Designing a minibinder against a bacterial diguanylate cyclase

This site on a bacterial diguanylate cyclase asks a binder to satisfy two kinds of chemistry. Aromatic and aliphatic side chains from strands and helices form a hydrophobic patch, while arginines and acidic residues lie around it. A small helical binder has to cover the patch and accommodate the neighboring charges. All structures here are computed, and each change in binding is a prediction, untested by measurement.

Target sequence: MEQSRRSGIPMTLLALDLDWFKSINDSLGHQAGDAALRGVADILRARIRRSDRAFRIGGEEFLTFLYGADAERGRQIAEDLRNAVASKPLVPGRPITVSIGVAAYSGDQNWEQWLNRCDQNLYGAKAAGRNAVVG

Starting binder: MSKKKKHEIKLAIIEGMIVLIGYPANGLDADEVEAILDEWELNGEASEKDYKKLIKFLKKVKEKYGN

Computed backbone of the complex, before any changes:
Amino acid sequence: MEQSRRSGIPMTLLALDLDWFKSINDSLGHQAGDAALRGVADILRARIRRSDRAFRIGGEEFLTFLYGADAERGRQIAEDLRNAVASKPLVPGRPITVSIGVAAYSGDQNWEQWLNRCDQNLYGAKAAGRNAVVG
Amino acid sequence: MSKKKKHEIKLAIIEGMIVLIGYPANGLDADEVEAILDEWELNGEASEKDYKKLIKFLKKVKEKYGN
Repeated sequence: MEQSRRSGIPMTLLALDLDWFKSINDSLGHQAGDAALRGVADILRARIRRSDRAFRIGGEEFLTFLYGADAERGRQIAEDLRNAVASKPLVPGRPITVSIGVAAYSGDQNWEQWLNRCDQNLYGAKAAGRNAVVG
Repeated sequence: MSKKKKHEIKLAIIEGMIVLIGYPANGLDADEVEAILDEWELNGEASEKDYKKLIKFLKKVKEKYGN
């Protein structure tokens, strides 16, 4: 068994990374970095549905699993999250943004291919100037 | 945490989520997977202990349901 087969129900991954997180810690200290992480986590928790799950992967990265979201819905959710983070004063005096990679599950041979596409889209968001959604 | 370790943890989380969705949610196996994943959610950070626990549990699920 490679995976549970769920006909017709879309699934989308979001990979989120806080922009310039090392710089936040270096210039404002670990307490500011922790505040940024908590703020992003709170925004994620408030904006995803009960069927969705979000995980902190270490450092500054989050992985969000969207059950029932196709590519278009996943992009909408990602853009809403990006905007919410950008608009909230999570760290006084320091604007905080995230870059987000989006990948709807789409005939991938295995879970690793799906994850790799999502991570590559996250790299694309960073390369596009950060504070962006790709995928 | 190393890039390879992050990748492994992300894959374990994805597989755990698929177990929760793809298997009946009325068994002890689904409850255990959910409990492990709840420890990893935004309330805390994944630890090496939690990763090993999830991998061991996923092996047990594969033996019971195939693959």

The starting binder lays helix 1 across target F55, I57, F65, W111 and L115. Helix 2 offers acidic side chains to target R53, and the following loop places binder L42 against target A54 and F62. Each step makes substitutions in the template, the best binder so far, and is compared with it.

The first step, S47E/D50A, brings a predicted gain. Neither helix 3 position had a steady contact before. E47 now hydrogen bonds to the backbone of target G58, while A50 stays off the target and binder E45 loses its salt bridge to target R56. The longer reach of glutamate may help, though its effect is not isolated. Both substitutions enter the template.

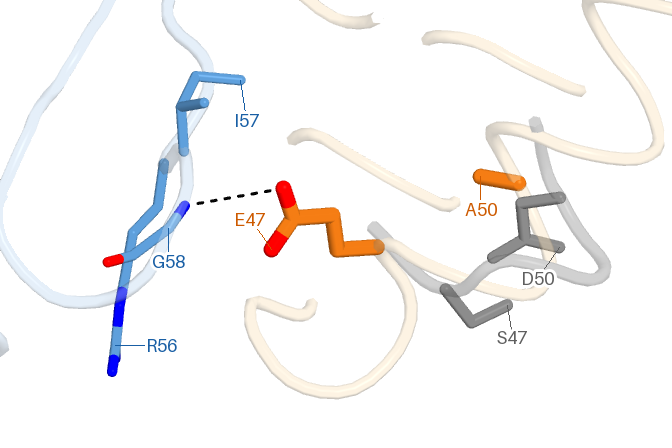
S47E/D50A with target R56, I57 and G58, showing old side chains in gray, new ones in orange and target residues in blue. These views use one predicted model apiece and draw its polar contacts as dashes; the text goes by what most predictions agree on, which may be fewer bonds.

M1Q/K10R/G22V/A25V ranks far worse. R10 retains lysine's salt bridge to target D119 but not the one to E61, and Q1 leaves target G58. V22 gains a contact with target S4, while V25 has no steady partner. The whole pose shifts, making the cause hard to locate.

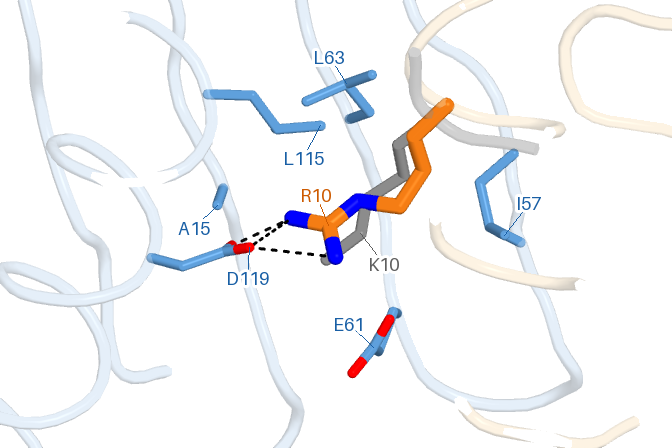
K10R with target I57, E61, L63, L115 and D119.

I21L/A25M/L37M/L42Q also gives a large predicted loss. L21 keeps target F65 and Y67 but loses M11, M37 stays on target F55, and M25 makes no steady contact. Q42 gives up leucine's contact with target R45, suggesting that a polar amide fits this spot poorly.

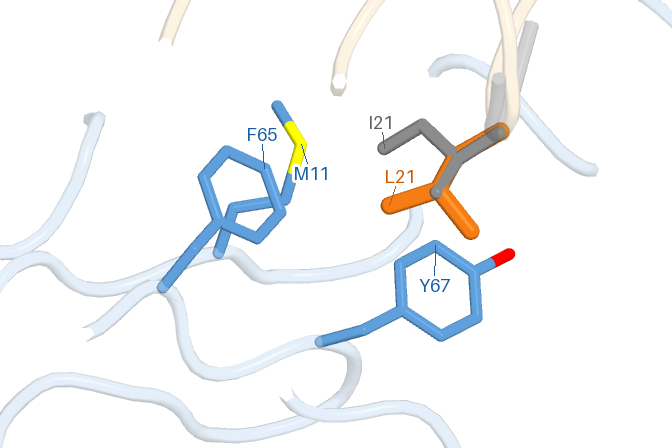
I21L with target M11, F65 and Y67.

G22A/P24K is predicted to bind better. Neither position has a steady target contact before or after, and binder K6 loses target I57, so the contacts do not explain the gain. Replacing glycine and proline may steady helix 1, since both tend to disrupt helices. The pair is carried forward.

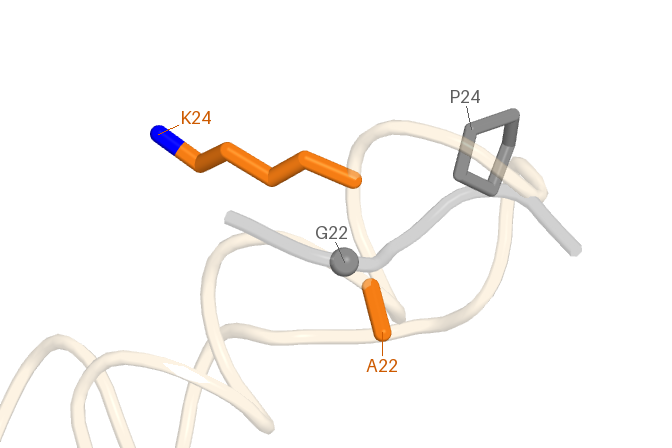
G22A/P24K, with no target residue close enough to be drawn.

With E15I/I21Y/Y23L/G44P, the modelled interaction gets stronger. Y21 gives up target F65, keeps Y67, and reaches S51, hydrogen bonding to its backbone. I15 rests against target W111 and P44 against target R56, where the old residues only grazed them. L23 stays off the target. Binder M17 loses target F55 as binder L42 gains it. Better nonpolar coverage and the new hydrogen bond plausibly contribute, and all four substitutions join the template.

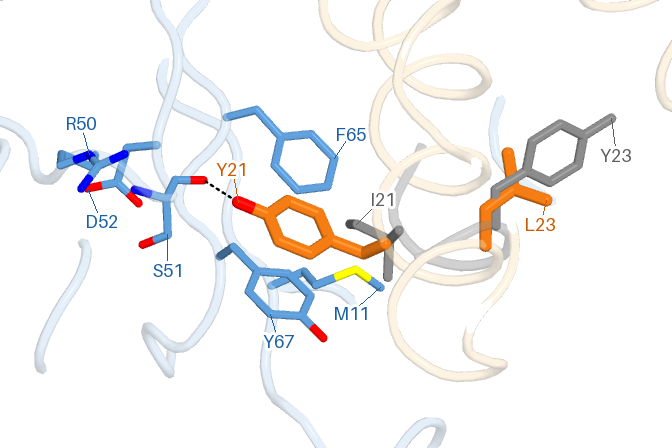
I21Y/Y23L with target S51, F65 and Y67.

I18L/E47A ranks about the same and is not kept. L18 adds target M11 to its contacts with F65 and W111, while A47 loses the hydrogen bond to target G58. Either that bond matters little or the changes offset each other.

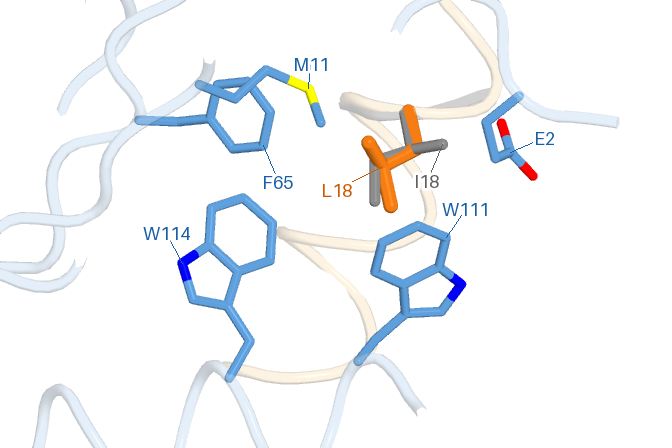
I18L with target M11, F65 and W111.

Predicted affinity is lower for Y21W/E47L. Tryptophan preserves tyrosine's contacts, including the hydrogen bond to target S51, and L47 trades the bond to target G58 for contact with I57. Binder M1, I9 and L42 lose contacts elsewhere, so the larger ring or the leucine may disturb how the binder sits.

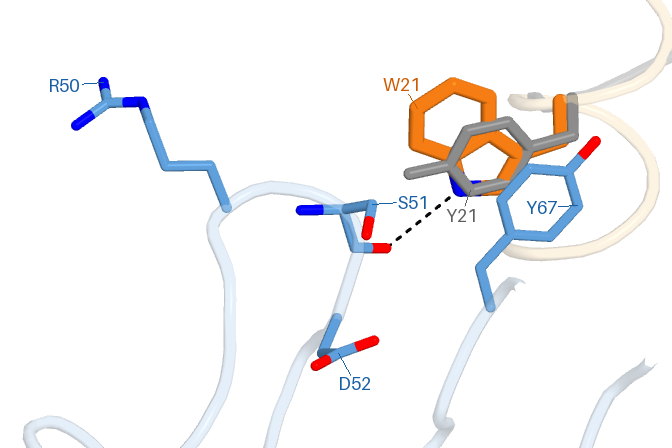
Y21W with target S51 and Y67.

Y21P/E47M is predicted to bind worse. Proline still touches target Y67 but cannot donate a hydrogen bond to S51, and it may distort helix 1. M47 makes the same trade as leucine, target G58 for I57, so either position could be responsible.

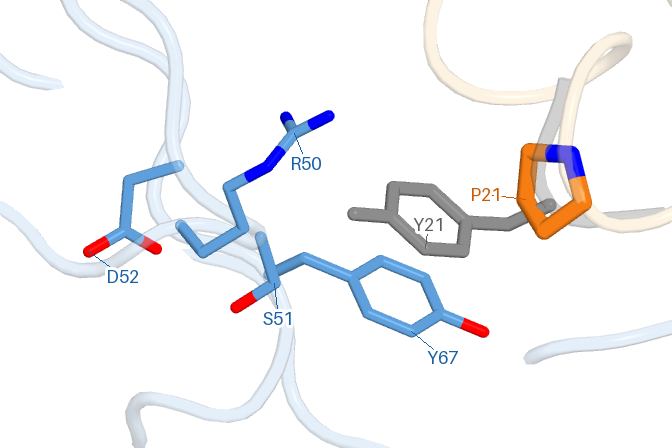
Y21P with target S51 and Y67.

For A25G/L37M, the modelled interaction gets much weaker. Position 25 remains off the target and M37 still meets target F55, but binder Y21 loses packing against target S51 and binder L42 leaves target F55. Added flexibility could be the cause. Both designs with L37M fare badly, though both also change A25.

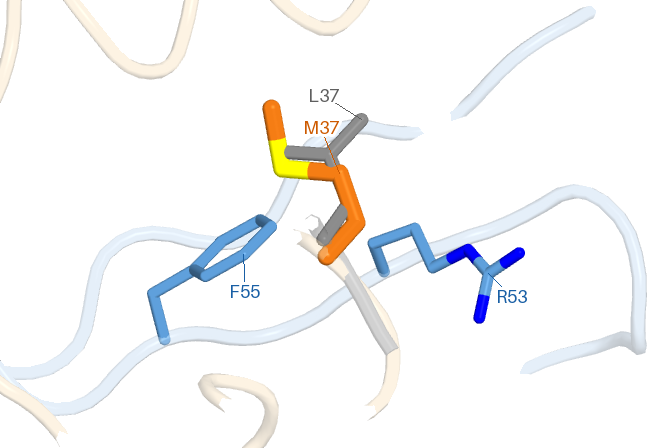
L37M with target R53 and F55.

L20F/N26D leaves predicted affinity essentially unchanged, and the template stays. The old residues only brushed target R53 and R6, respectively, and the new ones make no steady contact. Target R53 exchanges its salt bridge with binder E34 for one with E41, suggesting some freedom in which acid serves it.

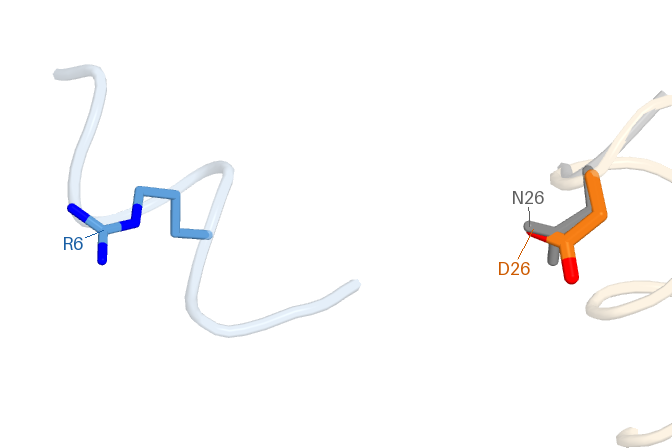
N26D with target R6.

I9V/K10N ranks level with the template and is not adopted. V9 still reaches target I57. N10 keeps contact with target I57, L63 and L115 but loses lysine's salt bridges to E61 and D119. These bridges may contribute little on balance, as often happens when water competes for the charges.

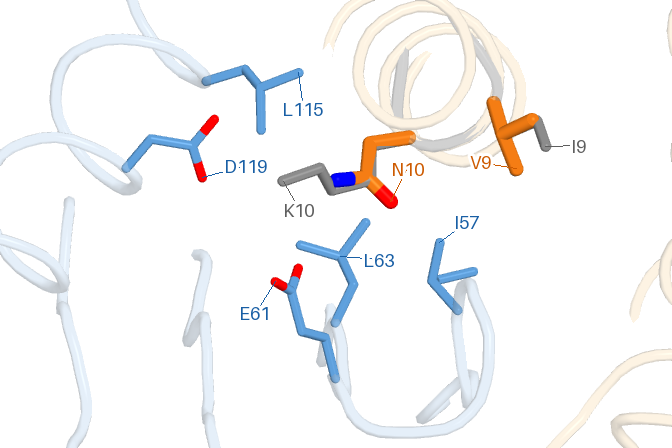
I9V/K10N with target I57, E61, L63, L115 and D119.

A large predicted loss follows I13Y/P44Y. Y13 keeps target F55 and hydrogen bonds to the backbone of R53, but leaves L63. Y44 loses proline's contact with target R56. The new bond is evidently not enough, perhaps because bulky rings fit poorly where compact side chains sat.

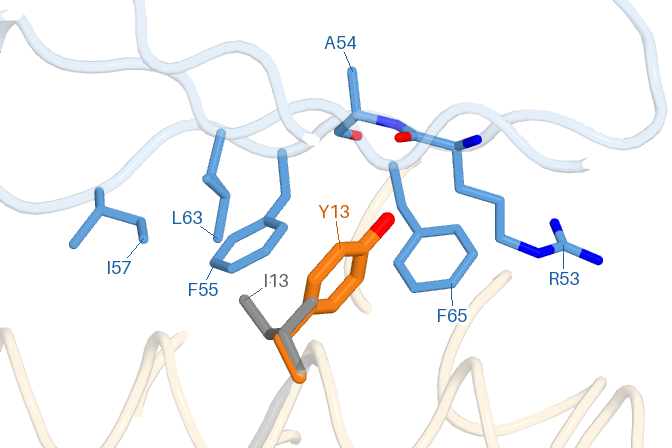
I13Y with target R53, F55 and L63.

M1V/E41L ranks worse. The shorter V1 no longer reaches target G58. L41 keeps contact with target R53 and adds A54, but it removes a negative charge beside an arginine, which may outweigh the extra packing.

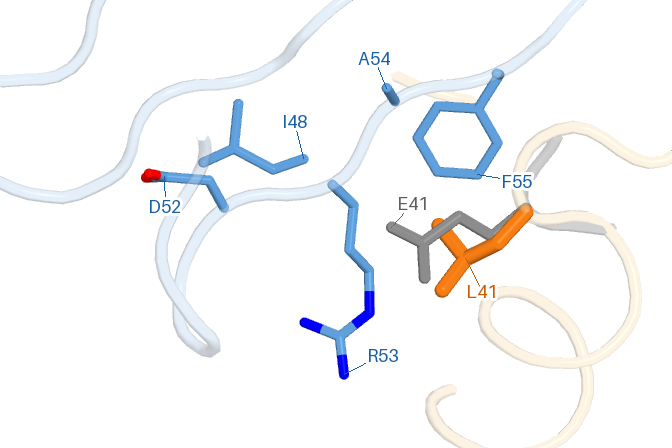
E41L with target R53 and A54.

K6R/I14M yields a predicted loss. R6 adds a hydrogen bond to the backbone of target I57 and a salt bridge to E61. M14 adds target W111 to isoleucine's contacts with L13, W114 and L115. The contacts do not explain the result, although immobilizing long, flexible side chains may carry a cost.

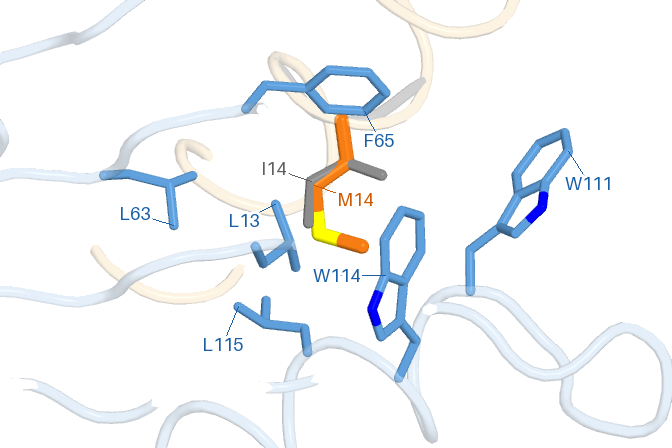
I14M with target L13, W111, W114 and L115.

K6H/D38H/W40S/L42M is predicted to bind far worse. H6 adds target G58, but H38 loses the salt bridge to target R53, and little S40 hardly reaches target F55, which tryptophan covered. M42 gains target L44 while losing R45, F55 and the backbone hydrogen bond to A54. The hold of helix 2 and its loop appears to loosen in several places.

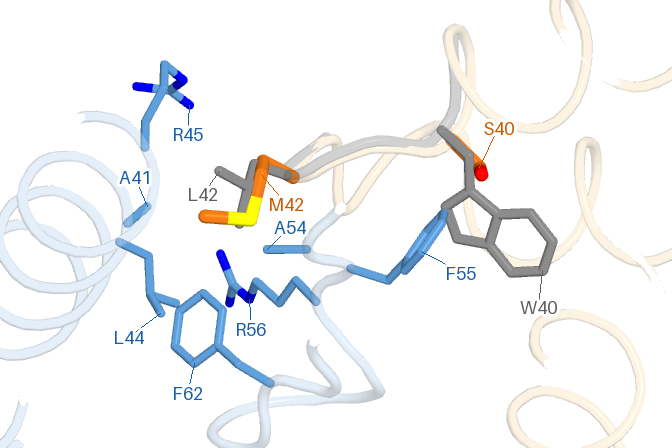
W40S/L42M with target R45, A54, F55 and F62.

Predicted affinity is much lower with K6Q/Y21L/E34Q/L42E. Q6 only skims target I57, L21 trades target S51 for F65, and neutral Q34 loses the salt bridge to target R53. E42 loses all of leucine's steady contacts, probably because a carboxylate is costly to bury beside target A41 and F62.

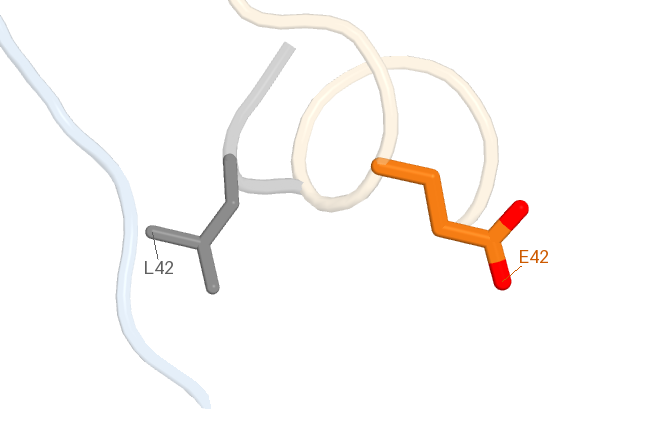
L42E, with the old binder laid onto the new pose and no target residue close enough to be drawn.

K10L/Y21I weakens the modelled interaction. L10 keeps target I57, L63 and L115 without the salt bridges, while I21 returns to target F65 and loses the hydrogen bond to S51. Since the design with N10 tolerates losing those bridges, removing tyrosine is the likelier cause.

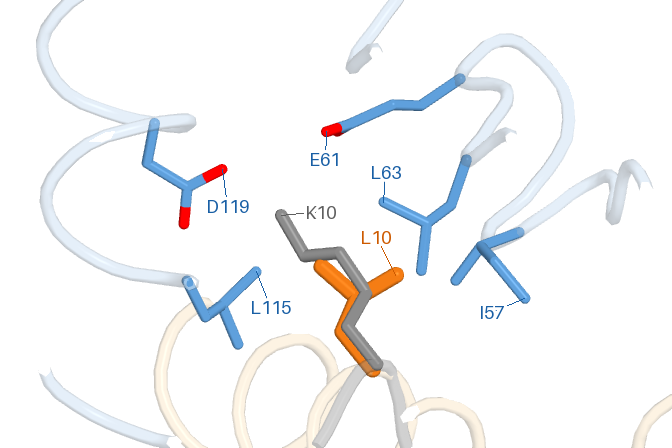
K10L with target I57, E61, L63, L115 and D119.

I9A/E34Y/L37W/E41Q ranks far worse. A9 falls short of target I57, and Y34 and Q41 remove acids near target R53. W37 spreads onto that arginine, while binder D38 loses its salt bridge there and binder L42 loses its backbone bond to target A54. Lost charge and crowding may both contribute.

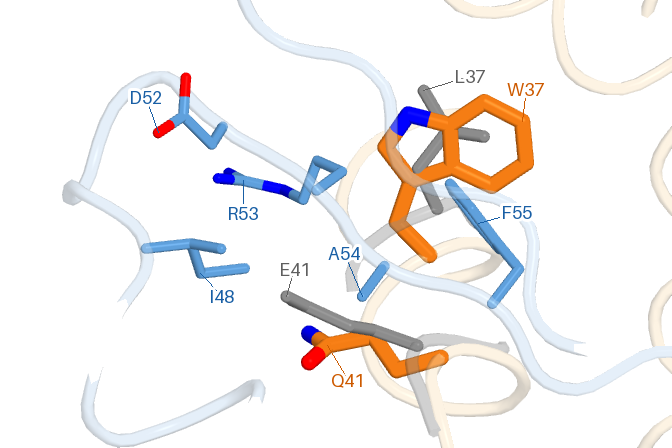
L37W/E41Q with target R53, A54 and F55.

The best design overall is the template carrying E15I/I21Y/G22A/Y23L/P24K/G44P/S47E/D50A. It ranks far better than the start, and its predicted interface is confident.

Final binder: MSKKKKHEIKLAIIIGMIVLYALKANGLDADEVEAILDEWELNPEAEEKAYKKLIKFLKKVKEKYGN

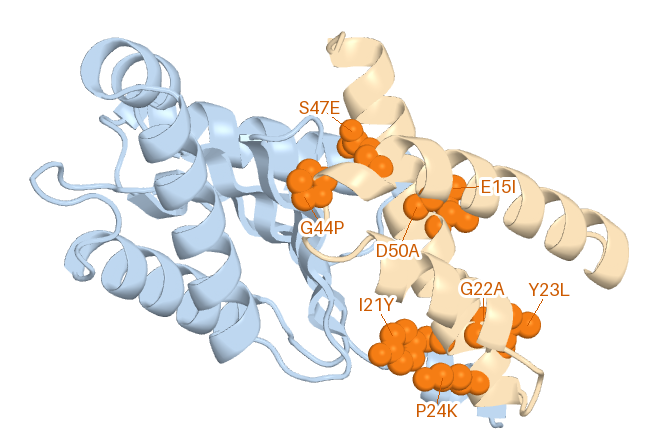
The final complex, with the target in pale blue, the binder in pale orange and side chains that differ from the start as orange spheres.

The predictions favor a binder whose helix 1 covers the hydrophobic patch with branched aliphatic side chains: I13 against target F55 and L63, I14 against L13, W114 and L115, and I15 and I18 against W111. Binder Y21 suits the edge, where it meets target Y67 and bonds to the backbone of S51. Binder L37 and W40 cover target F55, L42 sits against target A54 and F62, and P44 meets target R56. Acids at binder positions 34, 38 and 41 complement target R53, whereas the salt bridges from binder K10 and the hydrogen bond from E47 look more negotiable.

The same predictions argue against polar residues at binder position 42, bulky rings at 13, 37 or 44, glycine or proline late in helix 1, and removing the acids around target R53. Because every step combines substitutions, these preferences are inferences, and added contacts alone do not ensure a predicted gain.